# Nanobody mutations against a bacterial OmpR/PhoB-type domain-containing protein

Target, an OmpR/PhoB-type domain-containing protein: MSSPVFDPMNQTILSDGQRVQLTPKAFALLEQLRASTGQLVTKDNLLNSVWPHVCVGDAVLKNTIREIRRALQDDPRQPRFIETVHRRGLSLGQ

Starting nanobody binder (numbered sequentially, not by an antibody scheme): QVQLVESGGGLVQPGGSLRLSCAASGSLSGFFSVGWYRQAPGEQRESVASMINNRYPLYADSVKGRFTISRDNAKNTVALQMNSLKPEDTAVYYCHAKRYSDYSATHYWGQGTQVTVSS

Predicted starting complex, target first:
């Protein structure tokens, strides 16, 4: 198990020999979490960061996190990378 | 569209310091990230430092602790303070800005400024 390698030019993750393409918003959300590694980022901060000037709901955020978890092979029930702090926000571990 | 112009490159001895500056012709408001890439001869262009949403720095592992990115919104500039420079830091440094839409990322590049670290 090696740490993922991030390619911001192509919006891809290389993990365990597999290169996975992320949507632009998913990669943006991941970049925000990486810049705040180990710190709680509130839902509002994530929404304002990735979807500025747009009123999007919790479902959009949840779907975007699901995409990132699949790319990282991160089980939300036993998370290794993204930890959900219920009703407060998200943090990137490790 | 925004135009980015770098300055501050030059020749410096190992262990020395340089400060790069990038001036933008238009507002940097609305960009997801503003920062710096570099490219050495024969190598791929690589991210060095980015300021995410004008608040959160993100650095390449090779420069952590030595380089510091900062942004001056009033002057529409972003700067890279480079300390403890090594020959491996020799490259053309590009100012870079990125904006996301629903379907794509748009990249804006400066012309580049040469940094050379040698005895």

All structures and binding outcomes here are computed predictions, not measurements.

## Step 1

Swap in F32L, S101G and Y103F, and the binder is predicted to end up weaker than the starting design, which remains the baseline. In CDR1, F32 packs against target A28 and E31, whereas the smaller leucine keeps only A28. Binder N53 also loses its hydrogen bonds to target Q32 and S49. Both CDR3 positions only graze the target, so losing the ring at 32 is a plausible cause.

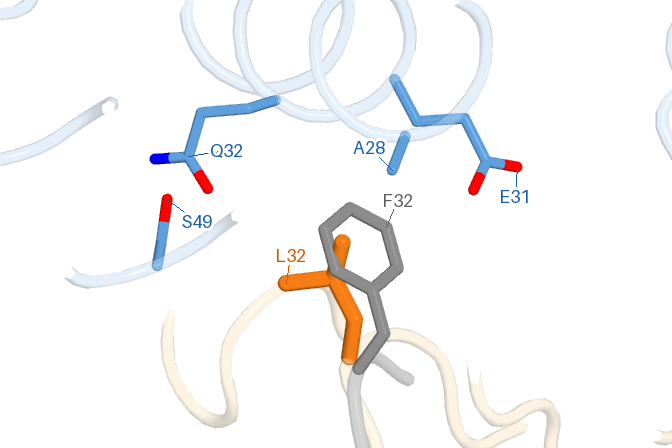
F32L near target A28, E31, Q32 and S49, with the old side chain gray, the new one orange and target residues blue. In every panel, a dashed line is a polar contact in that particular model; a bond that most other predictions lack is treated as absent in the text.

## Step 2

The complex bearing S29Y and L58Y is likely looser than the baseline. CDR1 position 29 makes no steady contact either way. In CDR2, Y58 keeps leucine's packing on target R34 and A35 and adds a hydrogen bond to R34, but binder I52 loses target Q32, which may offset that gain.

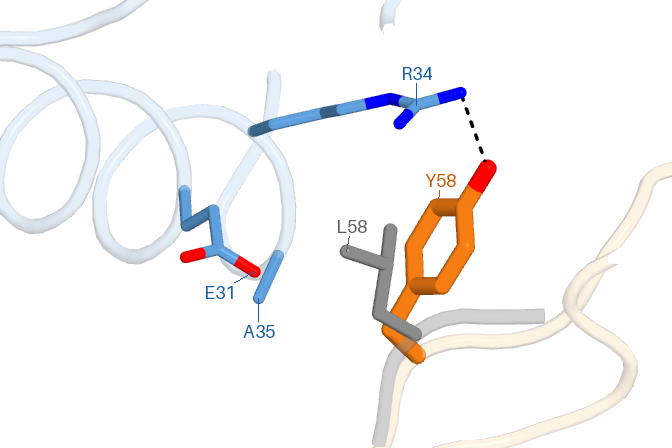
L58Y near target E31, R34 and A35.

## Step 3

According to the structural model, L58R, K98R and Y100F greatly decrease binding, leaving no reliable pose. In the baseline's CDR3, K98 forms a salt bridge with target E31, while Y100 hydrogen-bonds to E31 and packs on P24 and A28. Phenylalanine lacks tyrosine's hydroxyl, and R58 would put positive charge beside target R34; either could contribute.

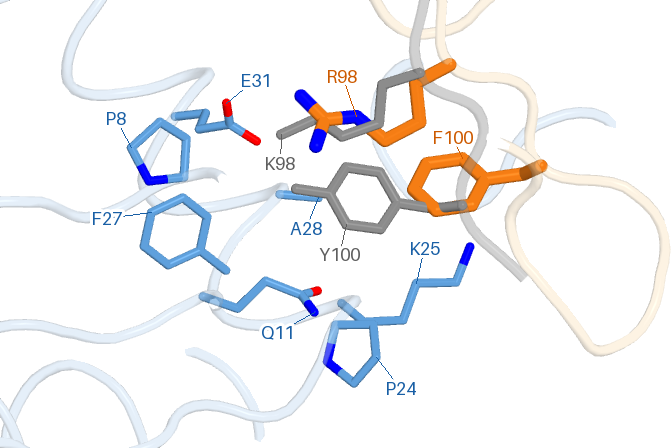
Y100F and K98R laid onto the baseline pose, near target P24, A28 and E31.

## Step 4

Adding I52L, Y100S and S104A should make binding much weaker, and the binder cannot be placed with confidence. Serine is probably too short to replace Y100 against target P24, A28 and E31. Leucine may also disturb the fit of CDR2 position 52 on target Q32 and A35.

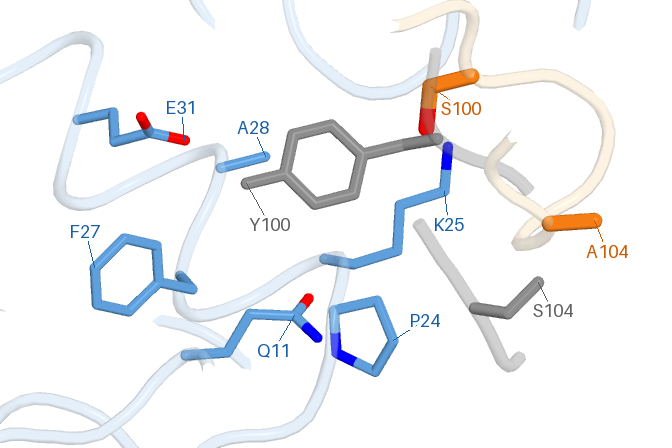
Y100S and S104A laid onto the baseline pose, near target P24, A28 and E31.

## Step 5

Here Y100R and Y103F are examined. Predicted binding is sharply diminished, with no dependable pose. Arginine could in principle pair with target E31, but it lacks the ring that rests on P24 and A28. Binder Y103 only brushes target P24, making position 100 the likelier cause.

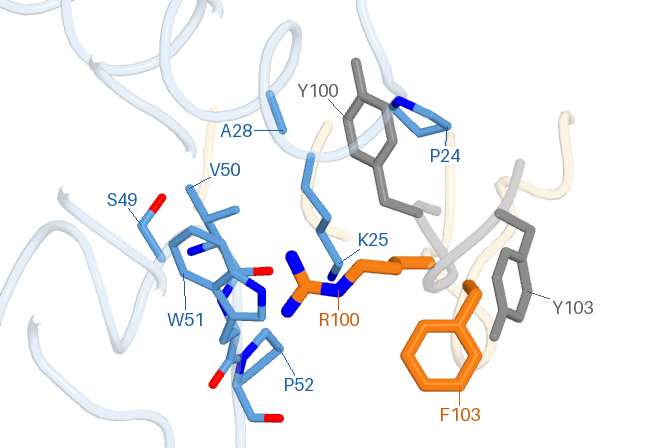
Y100R and Y103F laid onto the baseline pose, near target P24, K25 and A28.

## Step 6

Swap in L58Y and S104Y, and the modelled binder ends up weaker. Y58 packs on target R34 but loses leucine's contact with A35. The larger side chain at CDR3 position 104 still only skims target P24, apparently offering nothing in return.

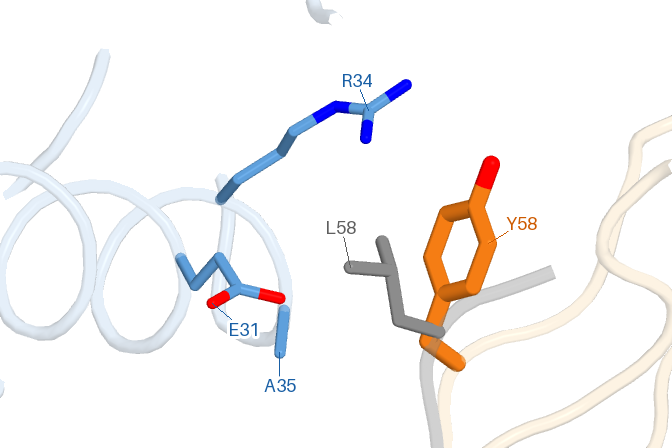
L58Y near target E31, R34 and A35.

## Step 7

The complex bearing S29Y, L58Y and K98V is likely tighter, and this variant becomes the baseline. Y29 makes no steady contact, Y58 packs on target R34 and A35, and V98 gives up the salt bridge to target E31. Binder F32, Y56 and Y100 gain contacts with target Q32, N45 and Q11, respectively, while binder N53 loses its hydrogen bond to Q32.

Only K98V separates this variant from step 2, so it accounts for the improvement in this background. A salt bridge must repay the cost of stripping water from its charges, and a small neutral side chain may instead let its neighbours settle better.

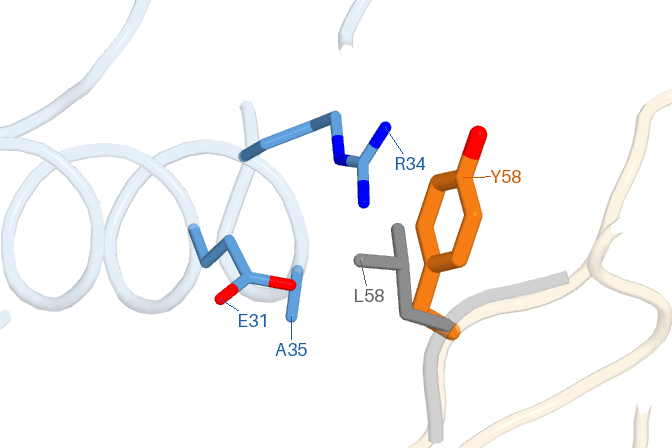
L58Y near target E31, R34 and A35.

## Step 8

According to the structural model, S101Q and A105N greatly decrease binding, and no credible pose emerges. Both CDR3 residues lie at the edge of the interface, S101 by target P24 and K25, and A105 by Q11 and P24. Such light contacts do not explain the loss, though larger side chains might distort the loop.

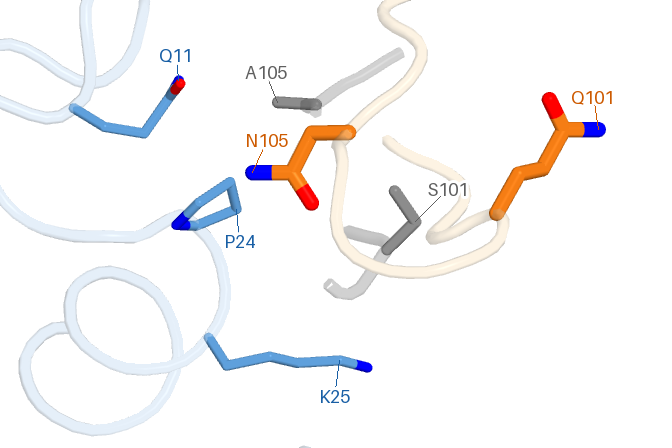
A105N and S101Q laid onto the baseline pose, near target Q11, P24 and K25.

## Step 9

Adding F32D, N53D and S104Q should make binding far weaker, with the binder's placement uncertain. F32 lies against target A28, E31 and Q32, and N53 against target S49. Aspartate at 32 removes the ring and brings negative charge toward E31, a plausible but unisolated cause.

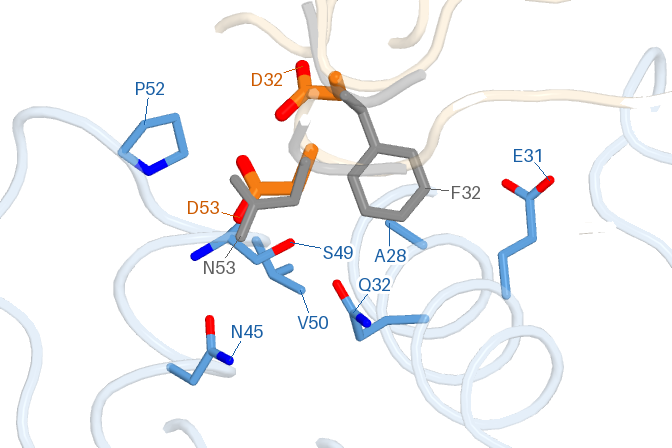
F32D and N53D laid onto the baseline pose, near target A28, E31, Q32 and S49.

## Step 10

Here Y56T and D102E are examined. Predicted binding is enhanced, and both join the baseline. In CDR2, Y56 packs on target Q32 and hydrogen-bonds to N45; threonine instead hydrogen-bonds to Q32 and packs on A35. In CDR3, D102 hardly reaches the target, whereas the longer glutamate packs on target K25 and hydrogen-bonds to W51. Its charge should also suit that lysine, but either mutation could supply the gain.

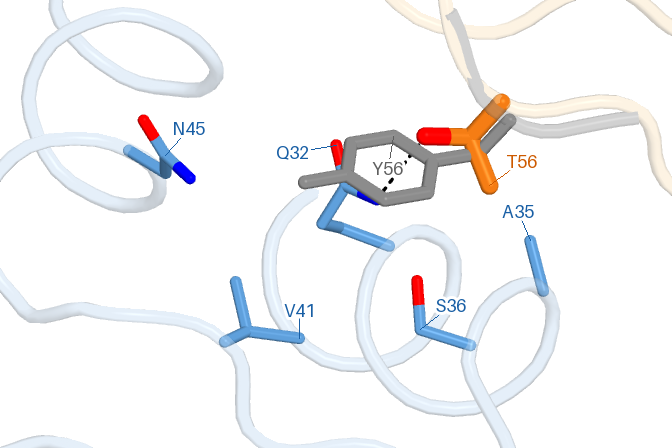
Y56T near target Q32, A35 and N45.

## Step 11

Swap in E102G and Y103F, and the binder is expected to end up much weaker, without a trustworthy pose. Glycine removes the side chain that reaches target K25 and W51, and may loosen CDR3. Y103 has only marginal contact with target P24.

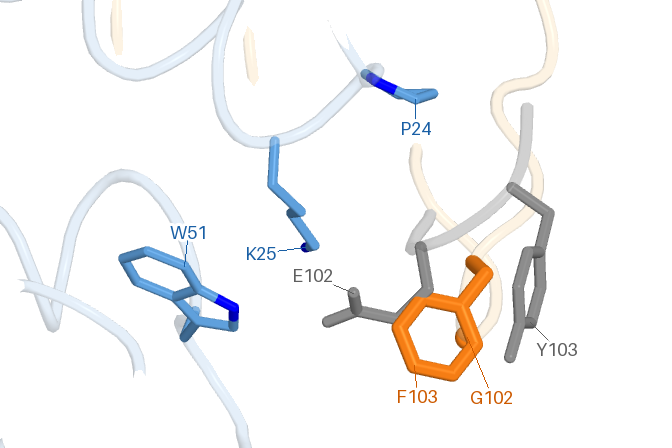
Y103F and E102G laid onto the baseline pose, near target P24, K25 and W51.

## Step 12

The complex bearing F32V and T56L is likely far looser, and its geometry is unresolved. Valine probably cannot span target A28, E31 and Q32 as F32 does, and leucine lacks the hydroxyl with which T56 can bond to Q32.

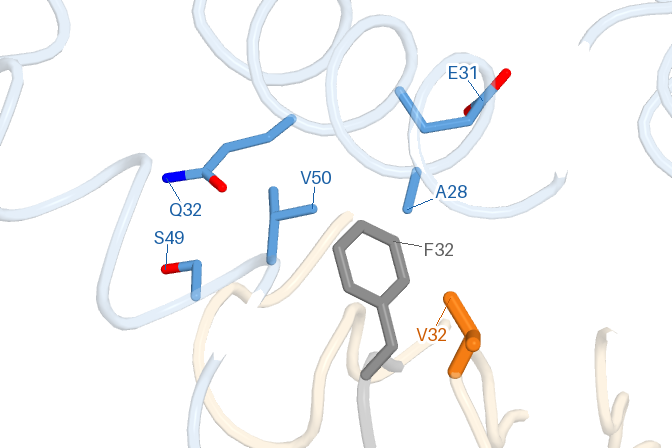
F32V near target A28, E31 and Q32.

## Step 13

According to the structural model, F32Y, Y100I and S104T greatly decrease binding, giving no reliable pose. Baseline Y100 packs on target Q11, P24, F27 and A28 and hydrogen-bonds to E31, with a backbone hydrogen bond to K25. Isoleucine offers neither ring nor hydroxyl, and the hydroxyl added at binder position 32 may be hard to accommodate.

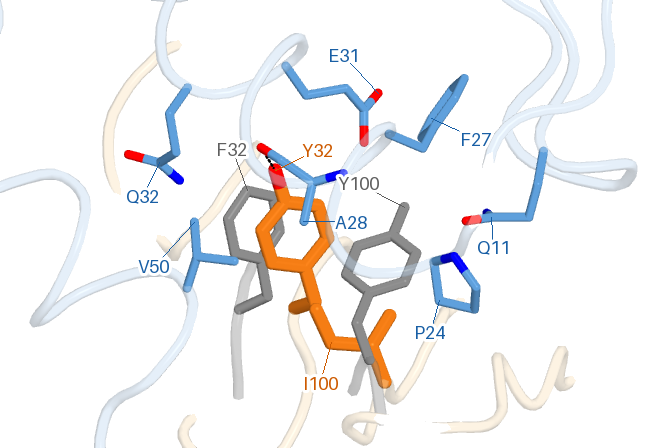
Y100I and F32Y near target P24, F27, A28 and E31.

## Step 14

Adding Y103S and T106N should make binding tighter, and both are carried forward. Position 103 only grazes target P24 before and after, and 106 has no steady contact. The contacts do not explain the gain, which may reflect the conformation of CDR3.

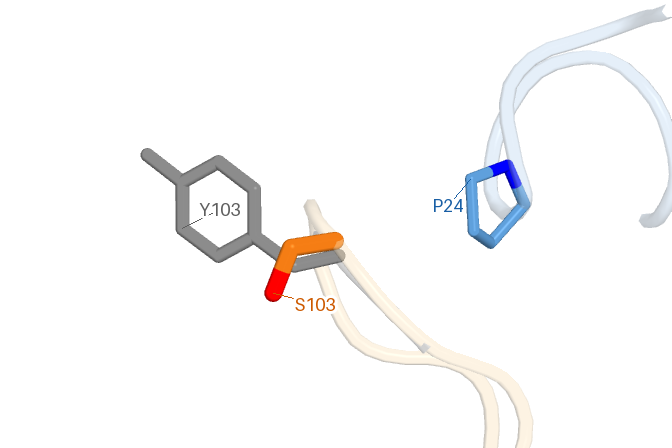
Y103S near target P24.

## Step 15

Here Y58L and N106P are examined. Predicted binding is strongly diminished. Leucine retains packing on target R34 and A35 but loses the hydrogen bond that Y58 now makes to R34. Proline makes no steady contact, yet could constrain CDR3. New contacts from binder I52 to target A35 and binder H107 to target Q11 apparently do not compensate.

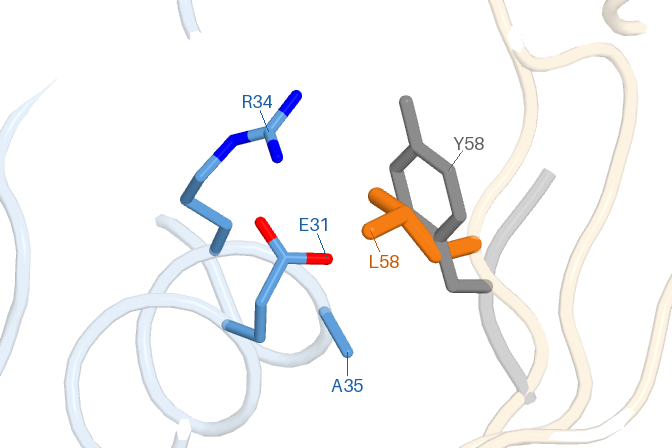
Y58L near target E31, R34 and A35.

## Step 16

Swap in Y58R and H107N, and the modelled binder ends up much weaker. R58 keeps target A35 but replaces the hydrogen bond to R34 with a likely repulsion between like charges. In CDR3, H107 packs on target M9 and hydrogen-bonds to the P8 backbone; asparagine does neither. Binder F32, Y37 and Y100 also lose target S49, M9 and F27, respectively.

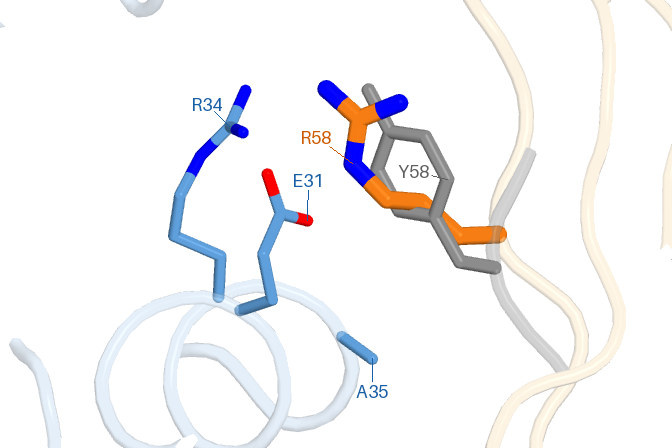
Y58R near target E31, R34 and A35.

## Step 17

The complex bearing Y58L and Y100H is likely far looser, with no convincing pose. Leucine cannot hydrogen-bond to target R34. Histidine keeps a ring at 100, but this shorter, more polar side chain may not both cover target P24 and A28 and reach E31.

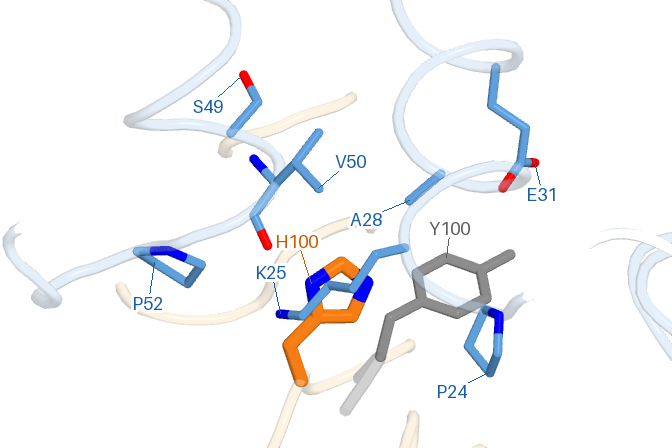
Y100H laid onto the baseline pose, near target P24, A28 and E31.

## Step 18

According to the structural model, S104W and H107F greatly decrease binding, leaving the pose uncertain. Phenylalanine might still pack on target M9, but its ring cannot donate H107's hydrogen bond to the P8 backbone. Tryptophan may crowd a position where serine just brushes target P24.

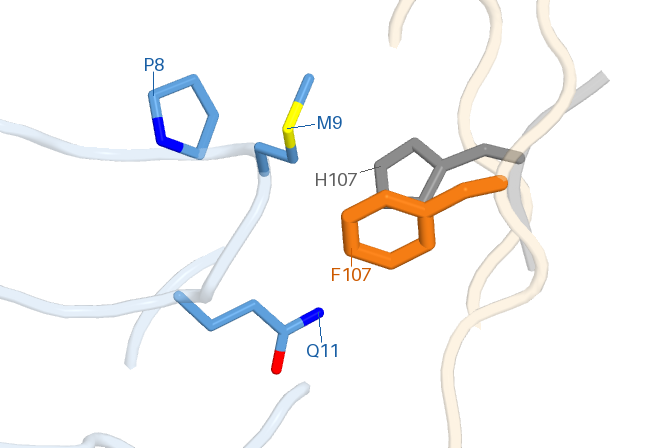
H107F near target P8, M9 and Q11.

## Step 19

Adding P57E and S103L should make binding much weaker. These positions stay in only faint contact with target A35 and P24, respectively, but binder Y58 loses its hydrogen bond to target R34. Removing the adjacent proline may relax the CDR2 backbone that positions Y58.

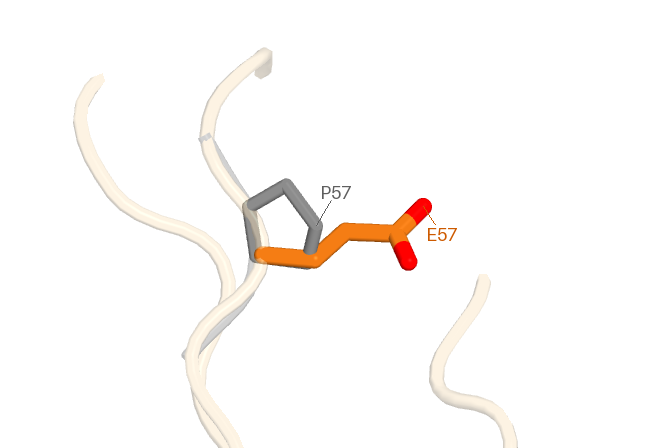
P57E, with no target residue close enough to be drawn.

## What the predictions favor

The best design, from step 14, carries S29Y, Y56T, L58Y, K98V, D102E, Y103S and T106N. It has a confidently modelled interface and is predicted to bind far better than the start.

Final sequence: QVQLVESGGGLVQPGGSLRLSCAASGSLYGFFSVGWYRQAPGEQRESVASMINNRTPYYADSVKGRFTISRDNAKNTVALQMNSLKPEDTAVYYCHAVRYSESSANHYWGQGTQVTVSS

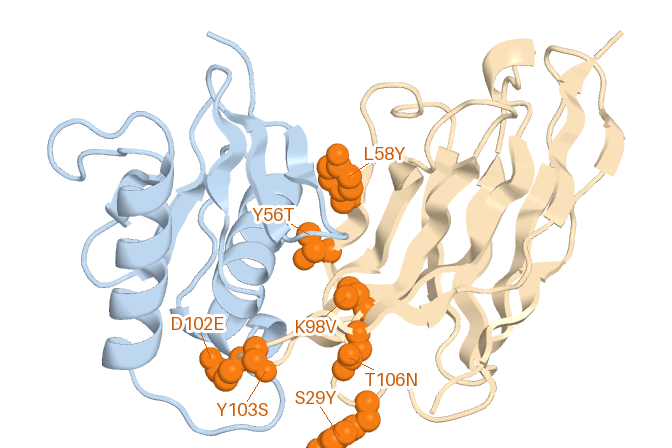
The final complex, with the target pale blue, the binder pale orange and side chains that differ from the start as orange spheres.

The predictions favor aromatic side chains against the target helix spanning P24 to S36. Binder Y100 covers target Q11, P24, F27 and A28 and hydrogen-bonds to E31, while binder F32 packs on target A28, E31 and S49. Every variant replacing either fares worse, although each also carries other mutations.

Around these, the predictions favor glutamate at binder 102 for target K25 and W51, and threonine at 56 against target A35. Tyrosine at 58 suits target R34 once position 98 is valine. Binder H107 supplies a hydrogen bond to the target P8 backbone and joins framework Y37 and W109 around target M9. In the final model, binder Y29, I52, N53 and R55 also engage target H53, Q32, S49 and N45, respectively.

The predictions argue against positive charge facing target R34, replacing binder P57, and enlarging the peripheral CDR3 residues 101, 104 and 105, though none of these changes is tested alone. They also favor valine over lysine at binder 98, despite the lost salt bridge to target E31.